The target is a TIGR03936 family radical SAM-associated protein from an Omnitrophica bacterium.

Target sequence: MVERIQLRVRFMKTGLMRYISHLDFVRLMHRVLRRAEIPYALTCGFNRHPKIKFGPALKLGKEGEVETTFFLASRVDADEFKKKMEGQLTNDIRIVDIFYEK

Starting nanobody, numbered sequentially along the chain: QVQLQESGGGVVGPGGSLRLACAFSGRGFDVFRVAWFRQTPGEERDFVAAINGEAGSTSYGDFVEGRFTITRDNAKNTVNLQMNFLKPEDTADYYCAALILEPGRPLRFYWGQGTQVTVSS

The two are predicted to dock like this:
């Protein structure tokens, strides 16, 4: 079985990022993980993609925090993960909390 | 290099229609979301409409009240805003903005130069 390496990440969405949809955010996270070269785990099945659990979506136009859980194939230093991900993102979506799930 | 160009603005009477277009130039980038905003002098930009690449998913500002329709034409690499039943209150500069990820750069919003819509009696 794939090890349960779960990295909890809370993003703050501000500015123009308030107007992206949840589905856009999902697609964005898939692309950003690849560009940042994060060792993500894959979903099971035929059309495999990064395994990510998304918390509740914000209402369109509202500023706030969104919870995201990244399932990883191997551990990455949390500060390194933050640096790699934020290097691909705008200042209007930033990591405000990050920790491994027990 | 990615560039956005708006077109289709102009002067119409109340109840009239206009079709705005936002054309994208360049290659090798992902467009995650395209939105229209509008602005009157001295005011903040107001959200008008947005569309993503998912199954034609759209969103509209409350003031639109079913009068505007945003669509995407993949063949022409454009996003259009059909505006019907225009009111004097719709007079503004209209801007398209796109959330784009391109090689060698982080995620960014790109803005067009704007196109003026004037609804006058």
């Amino acid at each position: 079985m794939v090890e349960r390496i779960q990295l909890r990440v809370r993003f703050m969405k501000t500015g123009l990022m308030r107007y992206i949809s949840h589905l856009d955010f999902v697609r964005l996270m898939h692309r950003v993980l690849r560009r940042a070269e994060i060792p993500y785990a894959l979903t099971c099945g035929f059309n495999r993609h990064p395994k990510i659990k998304f918390g509740p979506a914000l209402k369109l136009g509202k500023e706030g925090e969104v919870e995201t859980t990244f399932f990883l194939a191997s551990r990455v230093d949390a500060d390194e993960f933050k640096k790699k991900m934020e290097g691909q993102l705008t200042n209007d979506i930033r990591i405000v909390d990050i920790f491994y799930e027990k | 290099q990615v560039q956005l160009q708006e077109s289709g603005g102009g002067v119409v009477g109340p109840g009239g229609s206009l079709r705005l277009a936002c054309a994208f130039s360049g290659r090798g980038f992902d467009v995650f979301r395209v939105a229209w905003f509008r602005q009157t002098p001295g005011e903040e930009r107001d959200f008008v409409a947005a569309i993503n690449g998912e199954a034609g998913s759209t969103s509209y500002g409350d003031f639109v009240e079913g009068r505007f329709t945003i669509t995407r034409d993949n063949a022409k690499n454009t996003v259009n805003l059909q505006m019907n039943f225009l009111k004097p209150e719709d007079t503004a500069d209209y801007y398209c903005a796109a959330l784009i990820l391109e090689p060698g750069r982080p995620l960014r919003f790109y803005w067009g130069q704007g196109t003026q819509v004037t609804v006058s009696s």

All structures and outcomes below come from a predictive model, and none has been measured experimentally.

## Step 1: L99→Q

Binder L99, in CDR3, packs against target M17. L99→Q is predicted to weaken affinity greatly, and the starting design remains the incumbent. The model cannot place the variant reliably on the target, so its contacts are unknown. A polar amide may be a poor substitute for leucine's branched, nonpolar shape.

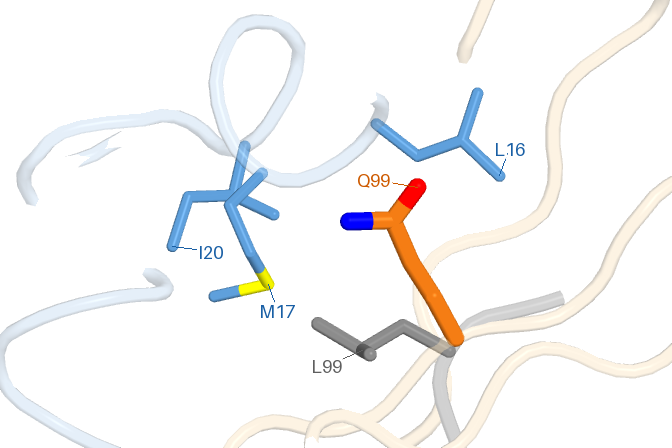
L99→Q, with the variant overlaid on the earlier pose, showing the old side chain in gray, the new in orange and target L16, M17 and I20 in blue. Each close-up shows one of several predicted models, with close polar atoms joined by dashes; the discussion ignores those that don't recur across predictions.

## Step 2: R105→K

Binder R105, in CDR3, hydrogen-bonds through its backbone to target R35. Modelling R105→K suggests essentially unchanged binding, and the incumbent stays. Lysine keeps the bond, as expected for an interaction that does not use the binder's side chain.

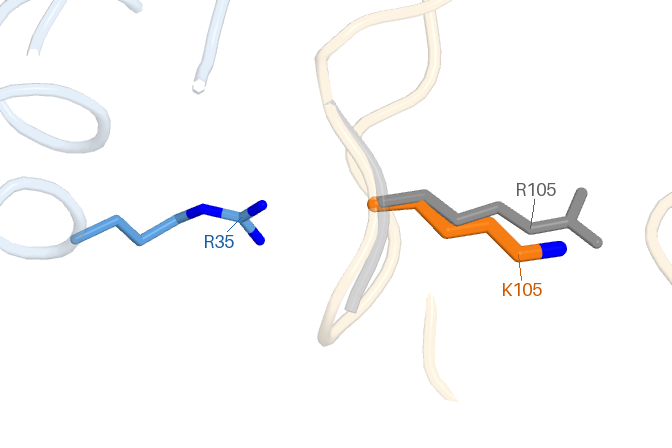
R105→K beside target R35.

## Step 3: L107→T

Binder L107, in CDR3, rests against target M17, L28, L89 and T90 and forms a backbone-to-backbone hydrogen bond with Q88. As the model sees it, L107→T is a large loss for binding, and it is discarded. Threonine only grazes target L28, R35, Q88 and T90, and the hydrogen bond disappears. Binder R33 also stops packing on target Y19, and binder L101 on target R35. Threonine is probably too short and polar to fill this largely hydrophobic site.

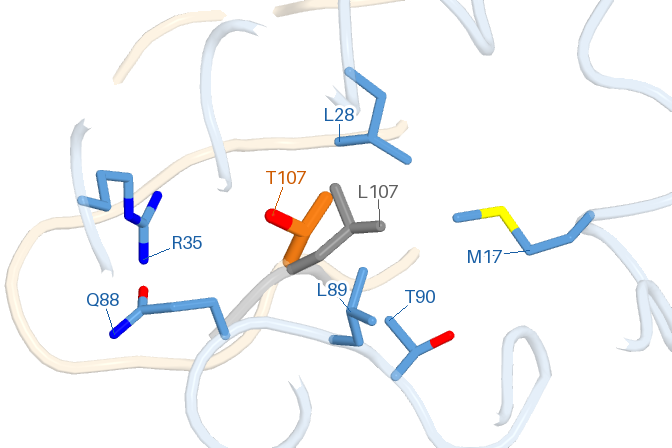
L107→T among target M17, L28, R35, Q88, L89 and T90.

## Step 4: G104→P

Binder G104, in CDR3, makes only glancing contact with target R35. G104→P lowers the predicted affinity and is not kept. Proline is just as peripheral, but binder E102 loses its backbone bond to target R35, and binder L107 loses contact with target M17. The rigid ring may distort a turn that relies on glycine's flexibility.

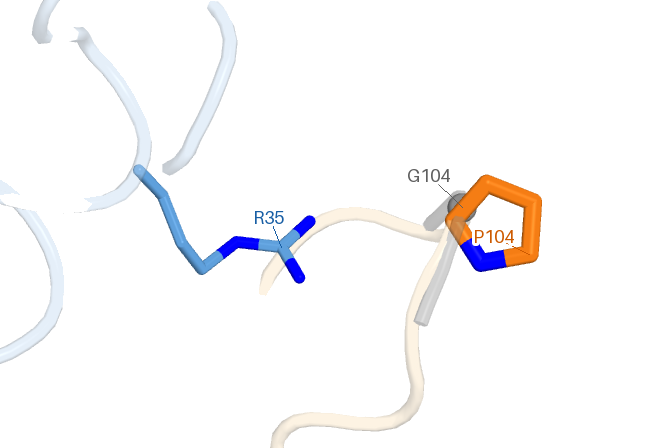
G104→P beside target R35.

## Step 5: L101→F

Binder L101, in CDR3, lies against target R31 and R35. The calculation for L101→F suggests better binding, and this variant becomes the incumbent. Phenylalanine keeps both contacts and also reaches target L28 and V32, so the ring probably covers a hydrophobic stretch of helix that leucine cannot.

Nearby, binder F32 trades target R31 for D24, and binder E54 gains a salt bridge to target R31. Packing is lost between binder R33 and target Y19, and between binder L107 and target M17.

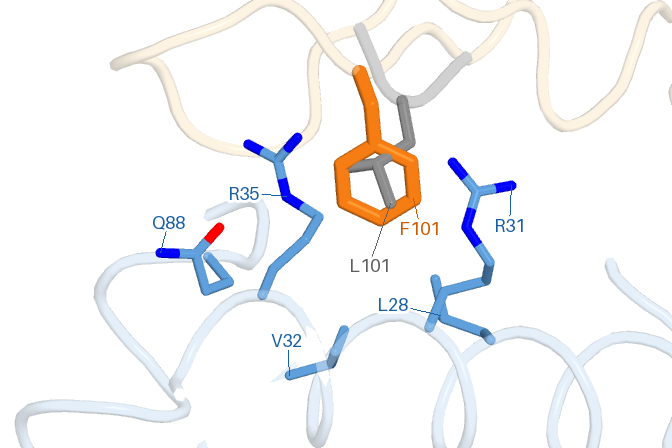
L101→F among target L28, R31, V32, R35 and Q88.

## Step 6: P106→L

Binder P106, in CDR3, sits against target Q88. In the model, P106→L is a severe loss for binding, so the incumbent stands. Leucine still packs on Q88, and the contacts do not explain the drop. Proline may be needed to hold the loop in shape next to binder L107.

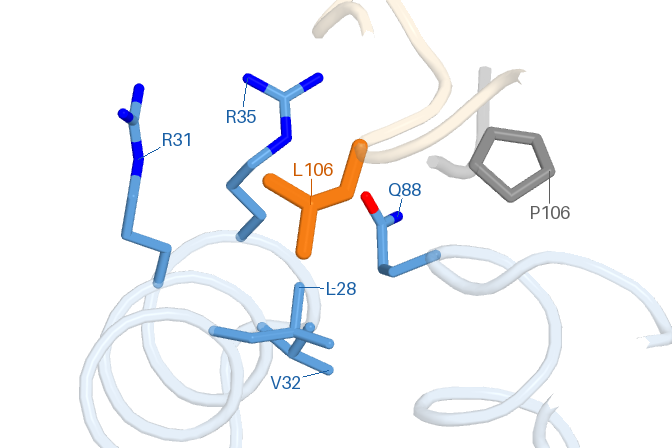
P106→L, with the old binder overlaid on the new pose, near target L28, R31, V32, R35 and Q88.

## Step 7: F32→I

Binder F32, in CDR1, contacts target D24, R27 and L28. F32→I leaves the predicted affinity about where it is and is not carried forward. Isoleucine packs on target R31 instead, as does binder D30. The new contacts may offset the lost ones, which suggests that an aromatic ring is optional here.

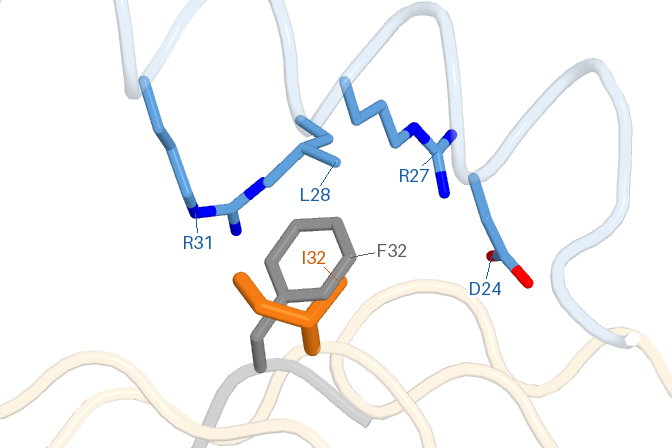
F32→I among target D24, R27, L28 and R31.

## Step 8: L107→F

In the incumbent, binder L107 packs against target L28, L89 and T90 and bonds to the backbone of Q88. Modelling L107→F suggests poorer binding, so leucine stays. Phenylalanine preserves these interactions and adds target M17 and V32. Binder F32 regains target R31, while binder R33 stops packing on target I20. More contact does not help here: taken with threonine, the result suggests a site sized for leucine, which a ring may crowd.

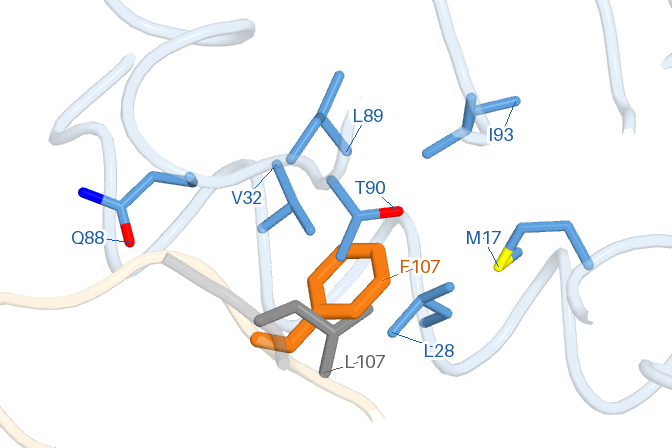
L107→F among target M17, L28, V32, Q88, L89, T90 and I93.

## Step 9: F109→Y

Binder F109, in CDR3, lies against target L16 and M17. By the model's account, F109→Y is a gain for binding, and it joins L101→F in the incumbent. Tyrosine keeps L16, loses M17 and shows no new hydrogen bond, so the contacts leave the gain unexplained. Its hydroxyl may suit a partly exposed position.

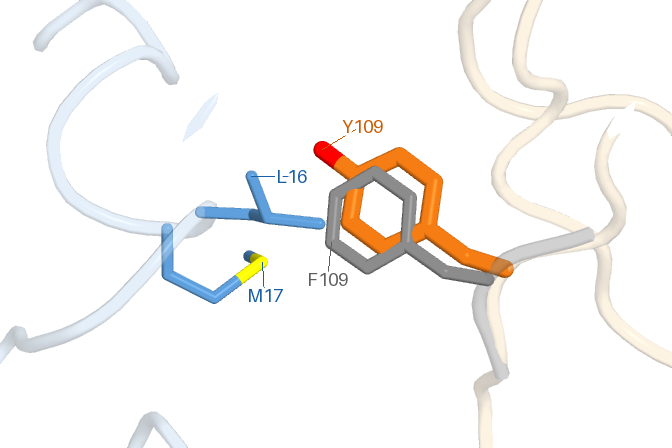
F109→Y beside target L16 and M17.

## Step 10: R105→G

Binder R105 still meets target R35 through a backbone hydrogen bond. R105→G is expected to leave affinity much as it is, and the incumbent is retained. The bond survives removal of the whole side chain. Together with lysine, this suggests that neither charge nor length matters much here.

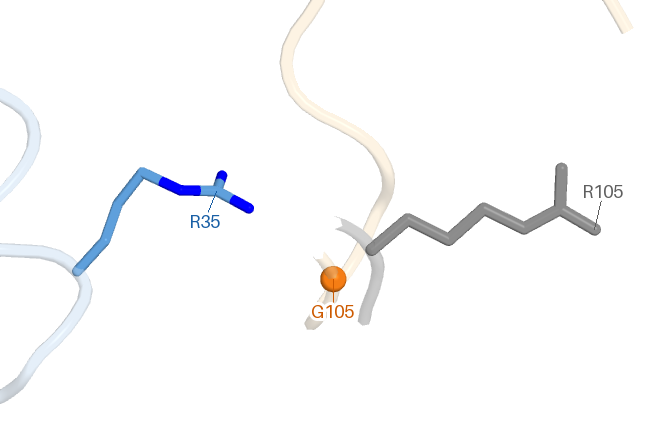
R105→G beside target R35.

## Step 11: A55→T

Binder A55, in CDR2, packs against target R27. The calculation for A55→T suggests similar binding, and alanine stays. Threonine keeps the contact, while binder S57 loses its hydrogen bond to target R27. That bond appears to contribute little, or its loss is offset.

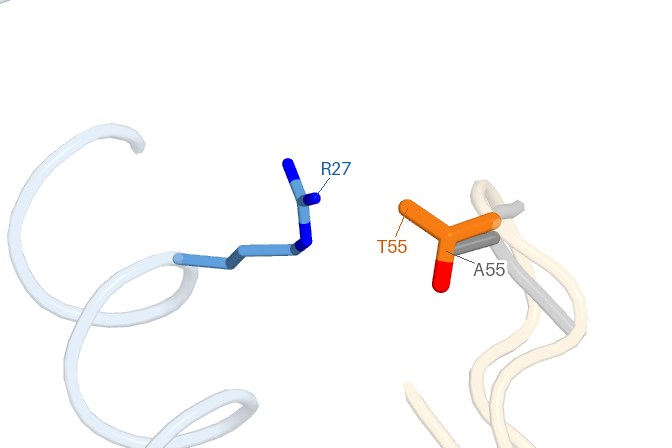
A55→T beside target R27.

## Step 12: E102→R

Binder E102, in CDR3, makes a backbone hydrogen bond to target R35. As modelled, E102→R is a major loss for binding and is dropped. No dependable arrangement of the complex emerges. Although the original bond uses the backbone, reversing the charge near target R35 may cause repulsion or unsettle a loop that already carries binder R105 and R108.

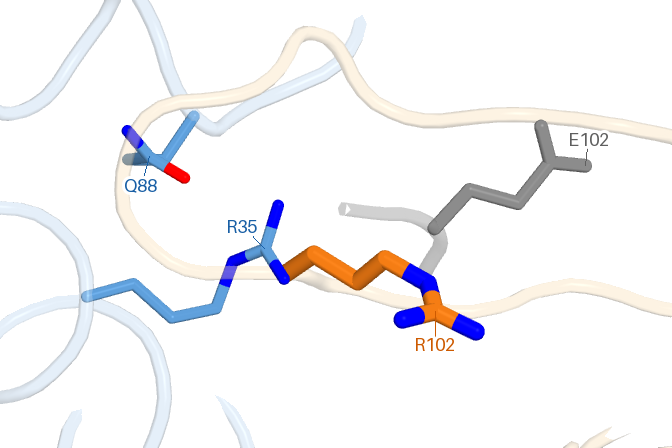
E102→R, with the variant overlaid on the earlier pose, near target R35 and Q88.

## Step 13: F101→W

Binder F101 covers target L28, R31, V32 and R35. F101→W has little effect on predicted affinity, and phenylalanine is kept. Tryptophan holds the same contacts and adds a hydrogen bond to the backbone of target Q88. Binder F32 gains target I20, and binder Y109 bonds to the backbone of target M17. However, binder E102 and R105 lose their bonds to target R35, and binder L107 leaves target L28. The larger ring seems to displace about as much as it adds.

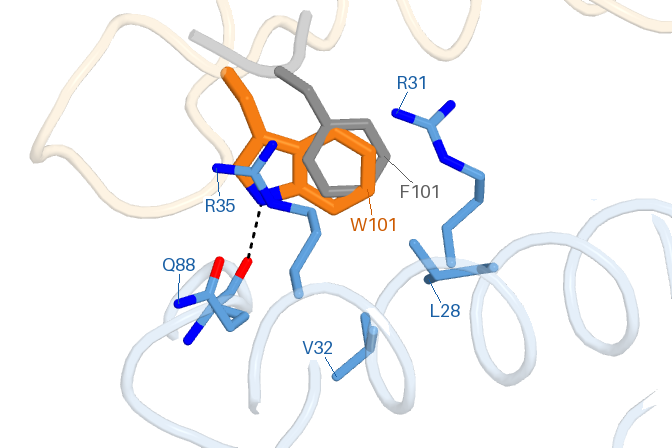
F101→W among target L28, R31, V32, R35 and Q88.

## Step 14: F101→Y

This change adds a hydroxyl to binder F101, the ring lying against target L28, R31, V32 and R35. Modelling F101→Y suggests much poorer binding, and the incumbent stands. Tyrosine bonds to the backbone of target Q88 and binder F32 gains target I20, as with tryptophan, but the contact with target V32 is lost. Both favored residues at 101, phenylalanine and tryptophan, reach V32, whereas leucine and tyrosine do not. Burying a hydroxyl in this nonpolar patch may also cost more than its hydrogen bond repays.

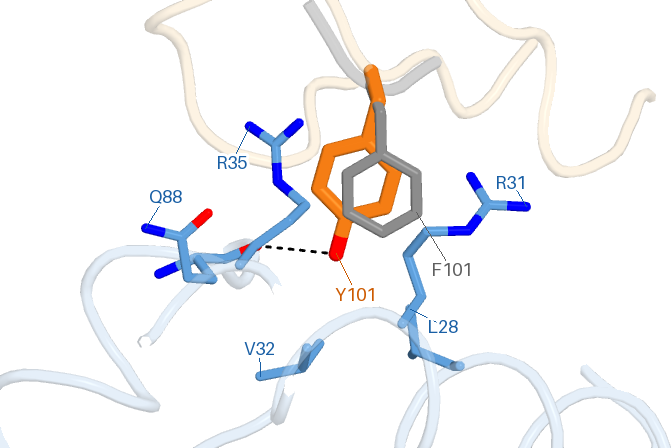
F101→Y among target L28, R31, V32, R35 and Q88.

## Step 15: A55→Y

Binder A55 offers only a methyl group to target R27. In the model's view, A55→Y is neutral for binding, and it is not adopted. Tyrosine packs on the same arginine and finds no other partner. With threonine also tolerated, this looks like an open edge where bulk makes little difference.

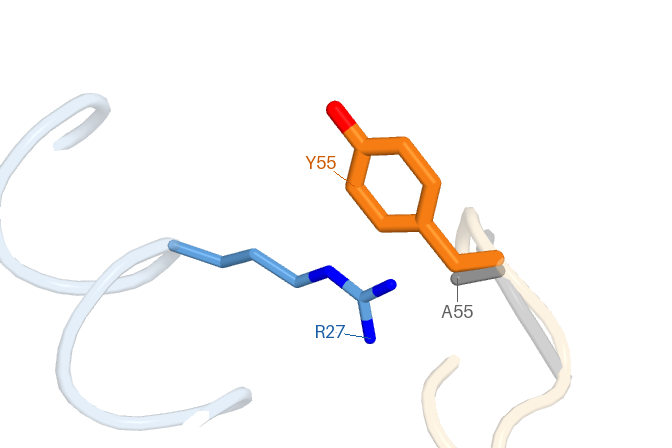
A55→Y beside target R27.

## Step 16: R33→H

Binder R33, in CDR1, forms a salt bridge with target D24, bonds to the backbone of Y19 and packs on I20. R33→H leaves computed affinity roughly unchanged, and arginine stays. Histidine keeps only the I20 contact, and binder S57 loses its bond to target R27. In possible compensation, binder L99 reaches target I20, while binder Y109 packs on target T90 and bonds to the backbone of M17. The salt bridge thus appears replaceable.

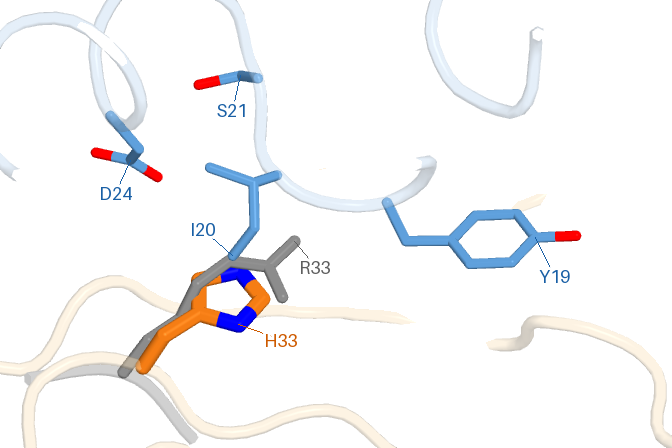
R33→H among target Y19, I20, S21 and D24.

## Step 17: R108→F

Binder R108, in CDR3, only brushes target T90. The calculation for R108→F suggests far poorer binding, and the change is discarded. Phenylalanine makes equally little contact, and binder S57 loses its bond to target R27. That bond is also lost in neutral variants, so the contacts do not account for the drop. Arginine may support the loop's conformation.

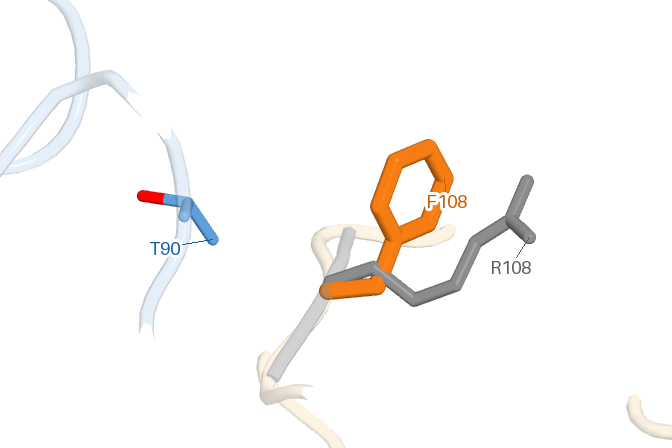
R108→F beside target T90.

## Step 18: R33→S

This change shortens binder R33, which engages target Y19, I20 and D24. As predicted by the model, R33→S is a loss for binding, so the incumbent remains. Serine loses the polar interactions and scarcely reaches I20. Binder L99, Y109 and S57 change contacts as they do with histidine, but binder F101 also leaves target V32, and binder E102 loses its bond to target R35. Position 33 probably needs enough bulk to rest on I20, which arginine and histidine both supply.

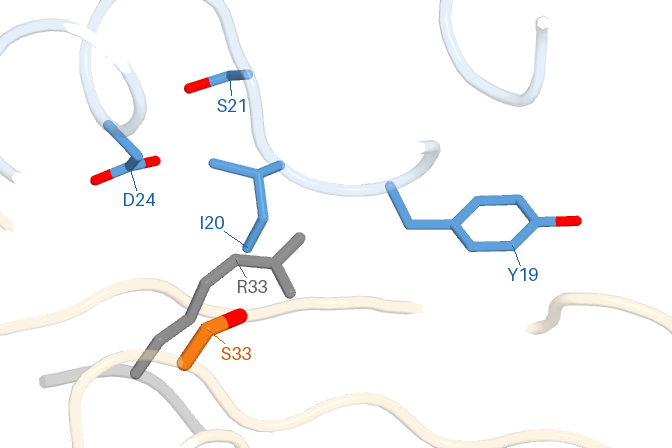
R33→S among target Y19, I20, S21 and D24.

## Step 19: L99→M

Binder L99 still packs against target M17. L99→M sharply weakens the predicted affinity and is not kept. As with glutamine, the model finds no trustworthy pose. Methionine is nonpolar, so hydrophobicity alone seems insufficient, and leucine's compact, branched shape may be what this position needs.

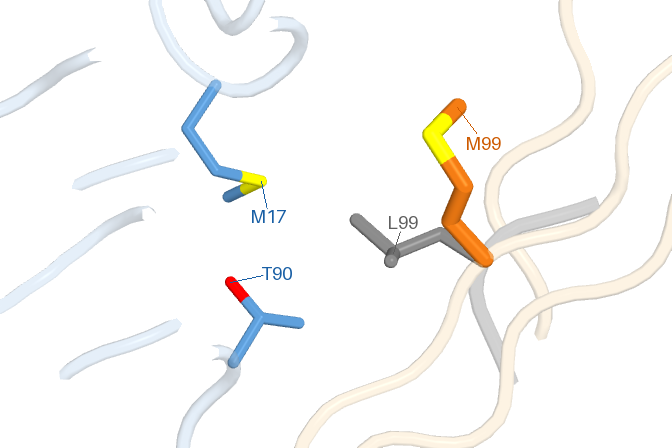
L99→M, with the variant overlaid on the earlier pose, near target M17 and T90.

## Final design and target preferences

The best design overall carries L101→F/F109→Y. It is predicted to bind far better than the starting nanobody, with moderate confidence in the modelled interface.

Final sequence: QVQLQESGGGVVGPGGSLRLACAFSGRGFDVFRVAWFRQTPGEERDFVAAINGEAGSTSYGDFVEGRFTITRDNAKNTVNLQMNFLKPEDTADYYCAALIFEPGRPLRYYWGQGTQVTVSS

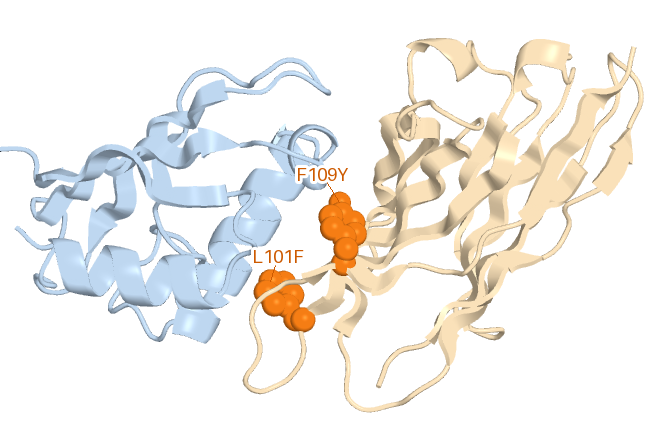
The final complex, with the target in pale blue, the binder in pale orange and the side chains that differ from the start as orange spheres.

The predictions favor an interface carried by closely fitted hydrophobic side chains in CDR3. They prefer leucine at binder 99 against target M17, and leucine at 107 against target L28 and T90, with its backbone bonded to Q88. Binder 101 does best with phenylalanine or tryptophan spanning target L28, R31, V32 and R35. Tyrosine is favored at binder 109 beside target L16, a residue also contacted by the binder's unvaried framework residues F37 and W111.

Binder 33 appears to need a side chain large enough to pack on target I20, with the salt bridge to D24 optional. Binder 32, 55 and 105 tolerate the changes tried but gain nothing from them.

The predictions argue against unbranched replacements at binder 99, tyrosine at 101, a small polar residue or a ring at 107, and serine at 33. They also favor keeping binder E102, G104, P106 and R108, whose replacement is costly despite their limited side-chain contact with the target, probably through effects on the loop's shape or charge.